Researcher: The target is a DUF4283 domain-containing protein from Chenopodium quinoa, possibly just one domain of it: MVFKQTPMWVRLLDVPLKKRSLEVMYDVGEFLGGFIEADESDPLGWRDSLRIKILVDINKPLRRGLFLAMGKNQSRWVDINYERLADF

The starting binder is a nanobody of 118 residues: QVQLVESGGGLVQAGGSLRLSCAASGSTISNYVMGWYRQAPGKQRDFLAVISSSGVIQYADSVKGRFTISRDNAKNTAYLQMNSLKVEDTAVYYCAAYRSRSGRDAYWGQGTQVTVSS

The two are predicted to dock like this:
Amino acid sequence: MVFKQTPMWVRLLDVPLKKRSLEVMYDVGEFLGGFIEADESDPLGWRDSLRIKILVDINKPLRRGLFLAMGKNQSRWVDINYERLADF
Amino acid sequence: QVQLVESGGGLVQAGGSLRLSCAASGSTISNYVMGWYRQAPGKQRDFLAVISSSGVIQYADSVKGRFTISRDNAKNTAYLQMNSLKVEDTAVYYCAAYRSRSGRDAYWGQGTQVTVSS
């Protein structure tokens, strides 16, 4: 069976507290292939990472990060770590 | 419906900088993903950068580190700061506004010419 897209949990590293929102998580998920859900166990918590479930096209290279606007024409790089099914 | 008008293009020497503006009317851009593209003669339109309504940004690898996309929702305007310009950056630059990342429902400006001389 060949699937072009698969749900996958990913972690967004070092997102600043003021940018930890459902809007940011949704937009990241949509840029990565499709937002499914945010992890409700620590939704905007004190940990270093946000965790979201997205649709990933397994036939395309995985995006390792993206920029987040911080105002005054400044941006911050956010790393993306992918949780693979084998790592569960 | 949103209407987009680009400005800030022109002639610049290699190594120079330009700031492009994309003024929107008819609707607030606060609900749109804003993007910048360019097209050189005889080439297909190239993606440069997008910024979501919440500030999530992607760049094409070819411009990462040299170009900066931003938006000012209070002025209903998106920007592209272009630094370290090269002759290869010569093109017509287009602003786009999306409700869908596929681009099917995109609104486009008419473009502004950027010419980089050596």
């Amino acid at each position: 069976m060949v699937f072009k897209q698969t749900p996958m949990w990913v972690r967004l590293l070092d997102v600043p507290l003021k940018k930890r929102s459902l809007e940011v998580m949704y937009d990241v998920g949509e840029f990565l292939g499709g937002f499914i859900e945010a992890d409700e166990s620590d939704p905007l918590g004190w940990r270093d990472s946000l965790r979201i479930k997205i649709l990933v096209d397994i036939n395309k290279p995985l995006r390792r990060g993206l920029f987040l606007a911080m105002g005054k024409n400044q941006s911050r790089w956010v790393d993306i770590n992918y949780e693979r099914l084998a790592d569960f | 419906q949103v209407q987009l008008v680009e400005s800030g293009g022109g002639l610049v020497q290699a190594g120079g900088s330009l700031r492009l503006s994309c003024a929107a009317s008819g609707s607030t851009i606060s609900n749109y993903v804003m993007g910048w593209y360019r097209q050189a003669p005889g080439k297909q339109r190239d993606f440069l950068a997008v910024i979501s309504s919440s500030g999530v940004i992607q760049y094409a690898d070819s411009v990462k580190g040299r170009f900066t996309i931003s938006r000012d929702n209070a002025k209903n305007t998106a920007y592209l700061q272009m630094n370290s310009l090269k002759v290869e950056d010569t093109a017509v630059y287009y602003c786009a506004a999306y409700r869908s990342r596929s681009g099917r429902d995109a609104y486009w400006g008419q473009g502004t010419q950027v010419t980089v001389s050596s």

How does it sit?

Modeller: All structures and binding effects here are computed, with none measured. Residues are numbered sequentially along each chain, without an antibody scheme.

CDR2 makes most of the contacts. Its S52 and S54 hydrogen bond to D27 on a target helix, and its V56 lies between that helix and a target strand. The backbones of binder G55 and I57 pair with those of A69 and F67 on the strand. Binder V33, V50 and Q58 gather around target F31, while R101 in CDR3 forms a salt bridge with target D27. From the framework, K64 touches target F67 and S70 hydrogen bonds to target N73. This design is the first incumbent, the best so far, against which a variant is judged.

Researcher: What does I57F do? Besides its backbone bond, I57 packs against target F67 and A69.

Modeller: The variant ranks far lower and has no reliable pose. Isoleucine branches at its beta carbon, which favors an extended backbone, and a phenyl ring may fit less well beside the target strand.

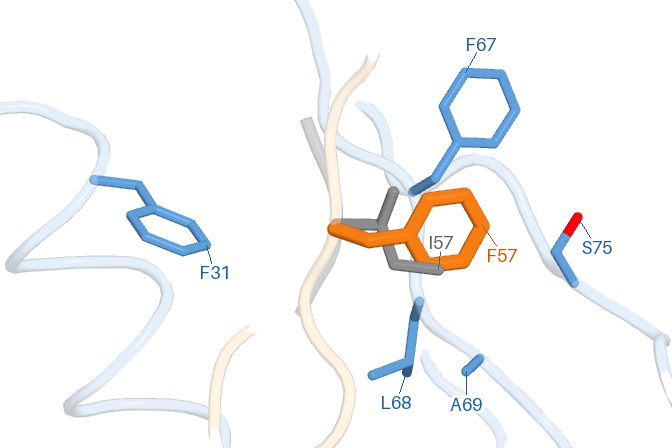
I57F near target F67 and A69, with the old side chain gray, the new one orange and target residues blue. Only one of the repeated predictions is pictured each time, with dashes for its possible hydrogen bonds; a bond that most other predictions lack is treated as absent in the text.

Researcher: What about S52N with S54F? Both serines bond to target D27. S52 also touches target F31, and S54 reaches target K19, E23 and V24.

Modeller: Predicted binding is much weaker, and the placement becomes uncertain. Two small hydroxyl donors give way to larger groups, which could crowd the helix, but the mutations cannot be judged separately.

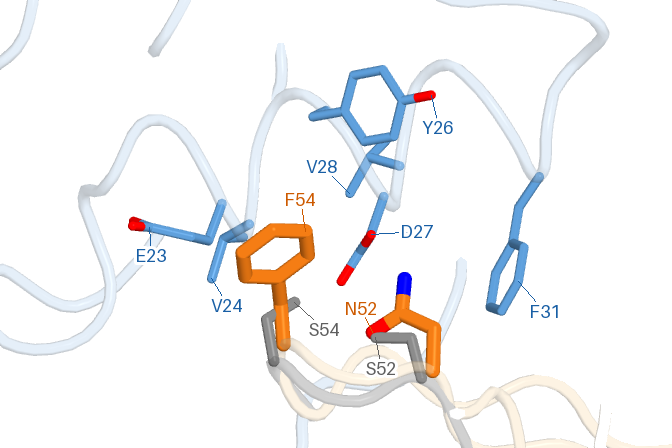
S52N and S54F overlaid on the earlier pose, near target E23, V24, D27 and F31.

Researcher: And I51L with S53L? I51 only grazes target A69, as S53 does target D27.

Modeller: This ranks far below the incumbent, with no dependable pose. Such faint contacts do not explain the drop, though a change in the shape of CDR2 is possible.

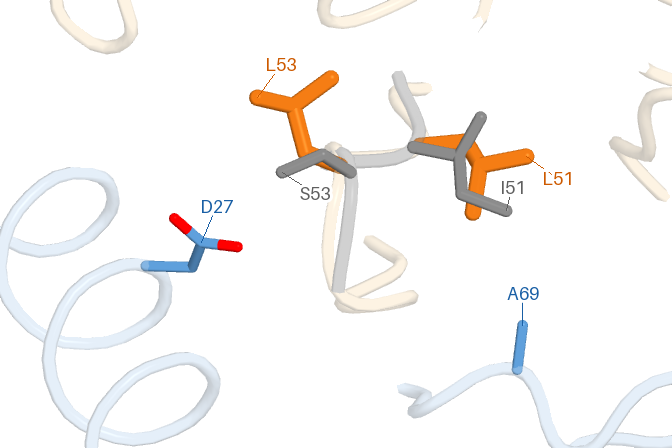
I51L and S53L with target A69 and D27.

Researcher: Take S54Y alone. The serine's backbone bonds to target K19 and D27, its side chain bonds to D27, and it rests against target E23 and V24.

Modeller: Predicted binding is far weaker, and the complex is poorly defined. Tyrosine still has a hydroxyl, but probably holds it too far out to take over the serine's bond.

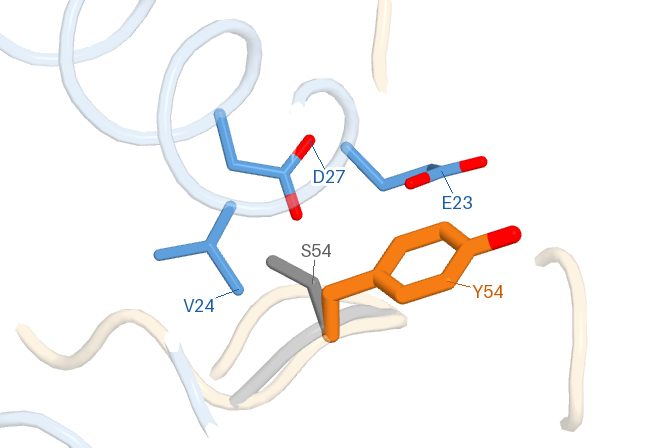
S54Y beside target E23, V24 and D27.

Researcher: How about Q58D with R101N? Q58 touches target F31 and R63. R101 pairs with target D27 and lies against E30 and F31.

Modeller: The variant ranks much lower and cannot be placed reliably. Asparagine cannot form a salt bridge, and aspartate brings charge near a hydrophobic ring. Either could matter, and the nearby target R63 does not appear to compensate.

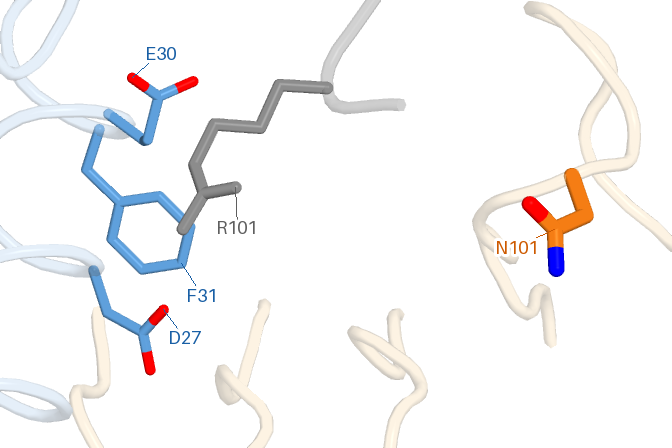
R101N overlaid on the earlier pose, near target D27, E30 and F31.

Researcher: V56I adds one carbon to a residue that contacts target V24, D27, V28, F31 and L66. What happens?

Modeller: Predicted binding becomes much weaker, with no trustworthy pose. Valine seems to fill this mostly hydrophobic pocket already. In an enclosed site, even one extra carbon can push the surfaces apart.

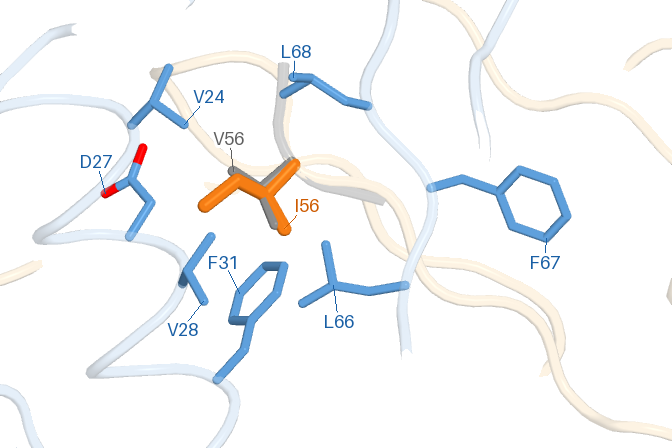
V56I overlaid on the earlier pose, among target V24, D27, V28, F31 and L66.

Researcher: What of I57W with Q58S? The old residues lie against target F67 and A69, and target F31 and R63, respectively.

Modeller: They rank far lower together, and the pose is unresolved. Tryptophan may repeat the difficulty with phenylalanine, while serine offers little surface for packing. Their shares are unknown.

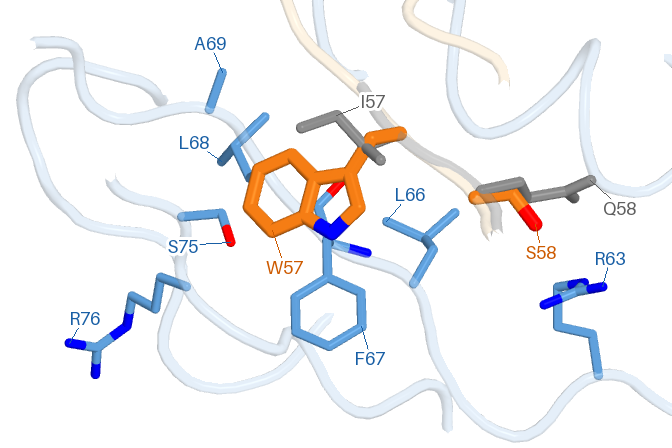
I57W and Q58S overlaid on the earlier pose, near target R63, F67 and A69.

Researcher: And Q58N alone, which keeps the amide but shortens the side chain touching target F31 and R63?

Modeller: It ranks far below the incumbent, without a settled pose. That suggests the amide is not enough, and that glutamine's carbon chain provides useful packing.

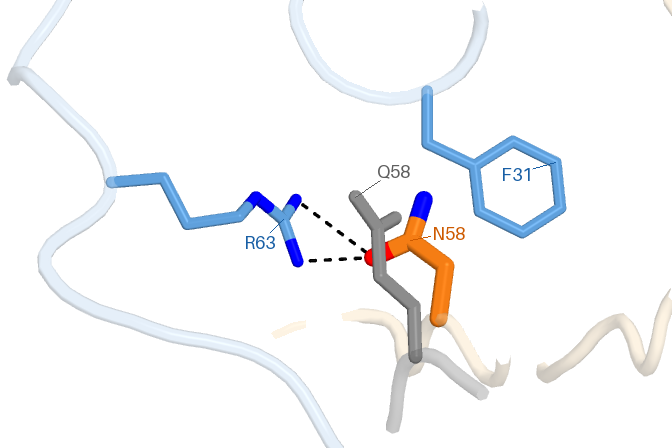
Q58N with target F31 and R63.

Researcher: Consider I51E with Q58I. I51 brushes target A69, and Q58 has those same contacts with target F31 and R63.

Modeller: This variant ranks higher and becomes the incumbent, carrying both mutations forward. E51 still only brushes A69, and I58 keeps both contacts. Binder V56 gains target L68, while binder S70 loses its bond to target N73. A hydrophobic side chain beside target F31 is a plausible reason for the gain, but neither mutation is isolated.

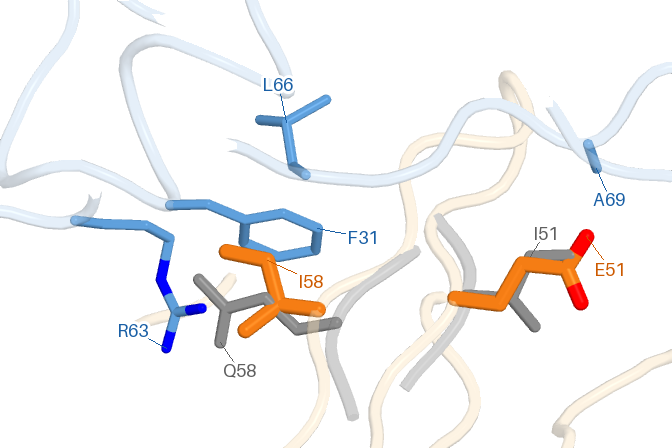
I51E and Q58I with target F31, R63, L66 and A69.

Researcher: On that background, what does I57T do? I57 still pairs with target F67 and packs against it and A69.

Modeller: Predicted binding is much weaker, and no clear pose emerges. Threonine is also beta-branched, so branching alone seems insufficient. Isoleucine's size and nonpolar surface probably count too.

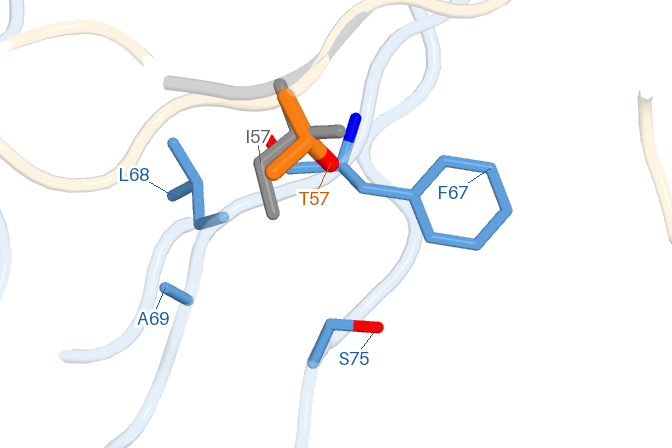
I57T overlaid on the earlier pose, near target F67 and A69.

Researcher: And I57A with R101Y? I57 has the same strand contacts, while R101 in this incumbent rests on target E30 and F31, with no salt bridge.

Modeller: The pair ranks far lower, with an uncertain placement. Alanine removes most of the packing surface, and tyrosine removes a positive charge near an acidic patch. Either or both may be responsible.

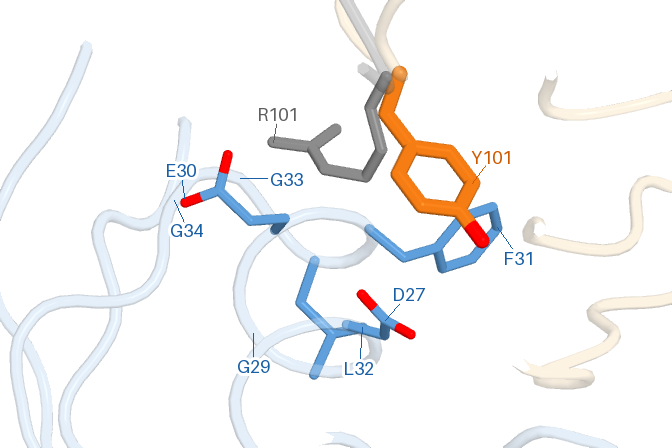
R101Y near target D27, E30 and F31.

Researcher: What does S54Y do in this incumbent? The serine still bonds to target K19 and D27 and touches E23 and V24.

Modeller: It ranks lower, though by less than before, and this time there is a pose to read. Y54 keeps the backbone bond to K19 and lies against E23 and D27, but loses the hydrogen bonds to D27 and the contact with V24. That supports the idea that a small hydroxyl donor suits this spot.

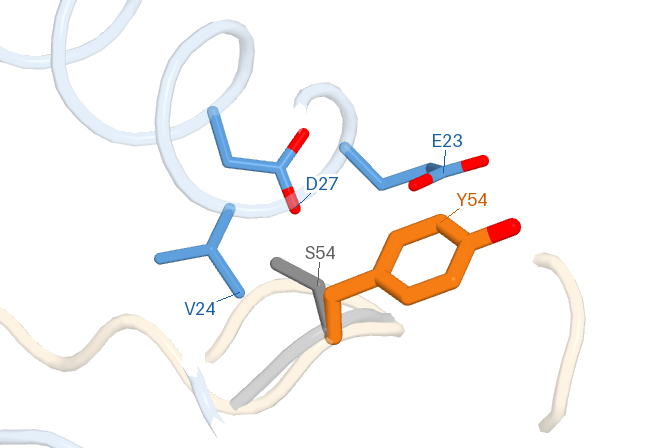
S54Y with target E23, V24 and D27.

Researcher: What about G55I? The glycine's backbone bonds to that of target A69.

Modeller: The variant ranks much lower and lacks a convincing pose. Glycine can adopt backbone angles that isoleucine resists, so the mutation may distort the CDR2 turn, or simply need more room than there is.

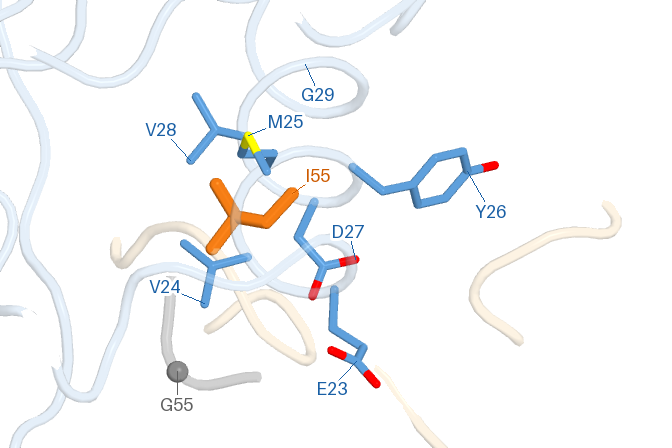
G55I overlaid on the earlier pose, near target V24, D27 and V28.

Researcher: How does S52D with I58L fare? S52 bonds to target D27 and touches F31, and I58 contacts target F31 and R63.

Modeller: Predicted binding is far weaker, with the pose in doubt. An aspartate would probably repel target D27. Leucine's different branching might also matter, but this pair cannot show that.

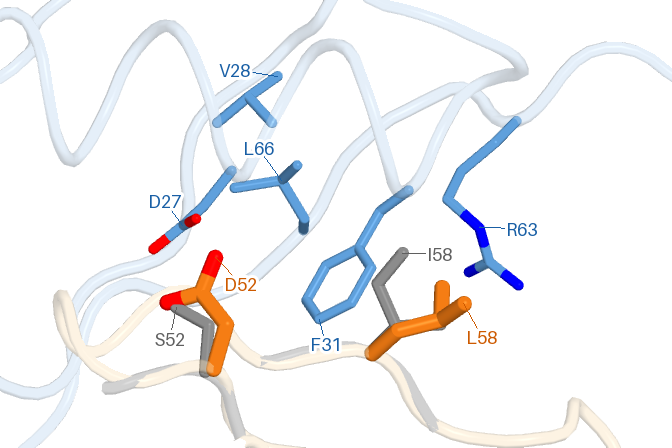
S52D and I58L overlaid on the earlier pose, near target D27, F31 and R63.

Researcher: And Y59I, where the tyrosine lies against target F67?

Modeller: Predicted binding is stronger, so Y59I joins the incumbent. I59 keeps the F67 contact, binder I58 now also reaches target L66, and binder S70 regains its bond to target N73. The smaller, beta-branched residue may let this stretch settle more closely against the target strand.

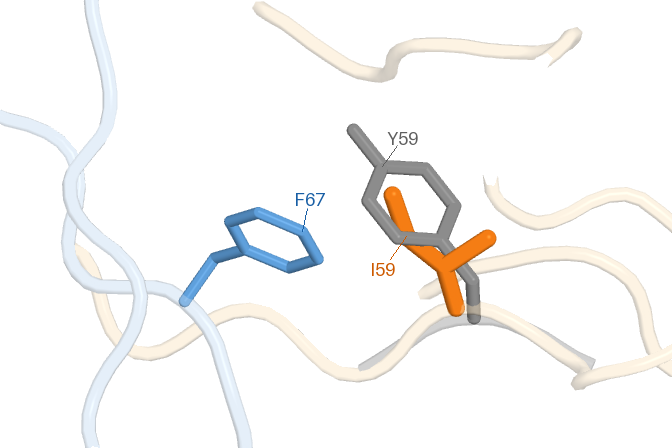
Y59I beside target F67.

Researcher: What about Y98N with D105P? Both are in CDR3, and neither old residue touches the target consistently.

Modeller: The variant ranks higher, and both mutations are kept. Neither new residue makes a lasting contact, but binder R101 recovers its salt bridge with target D27 and gains packing against D27 and E30. The effect is probably indirect, with the loop presenting its arginine better. Proline could stiffen the loop, though the credit cannot be divided.

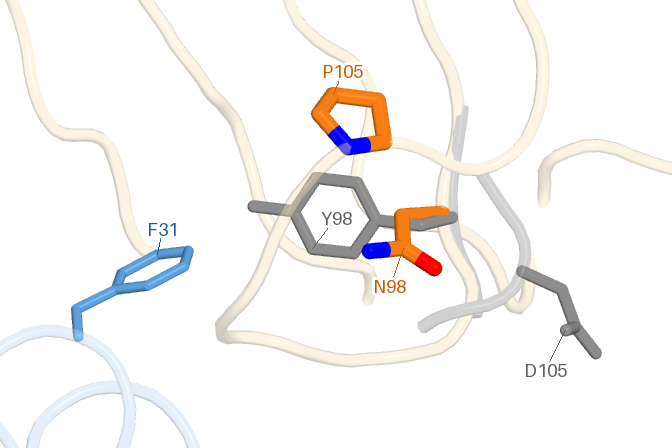
Y98N and D105P with target F31.

Researcher: Which design is best overall, and what does this target want from a binder?

Modeller: The best carries I51E, Q58I, Y59I, Y98N and D105P. It ranks far higher than the start, and its predicted interface is confident: QVQLVESGGGLVQAGGSLRLSCAASGSTISNYVMGWYRQAPGKQRDFLAVESSSGVIIIADSVKGRFTISRDNAKNTAYLQMNSLKVEDTAVYYCAANRSRSGRPAYWGQGTQVTVSS

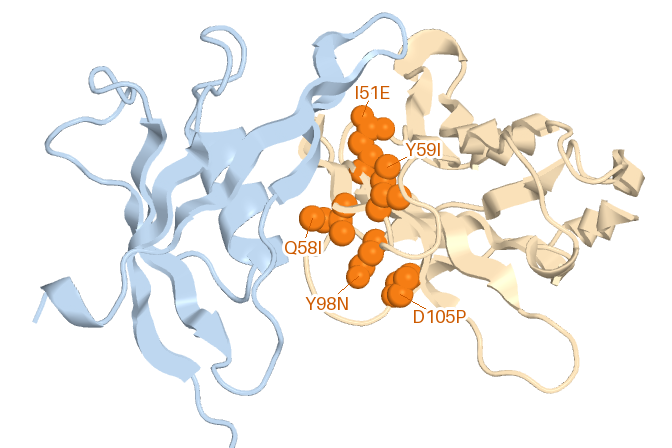
The whole final complex, with the target pale blue, the binder pale orange and side chains that differ from the start as orange spheres.

The predictions favor a CDR2 that lies along the target strand and fits closely against the helix. For the strand, that means glycine at binder 55 and isoleucine at 57, with their backbones bonded to target A69 and F67. Binder 56 suits valine, in the pocket lined by target V24, V28, F31, L66 and L68. Isoleucine is favored at binder 59, against target F67. It also serves at 58, against target F31, R63 and L66, although that gain comes together with E51.

The acidic face of the helix appears to want small hydroxyl donors at binder 52 and 54, both serving target D27, and a long, positive side chain at 101. CDR3 residues away from the interface may help to position that arginine.

The predictions argue against extra bulk at binder 54, 55 and 56, aromatic or smaller residues at 57, and short polar residues at 58. An acid at 52 and the loss of R101 also look unfavorable, but that evidence comes only from paired mutations.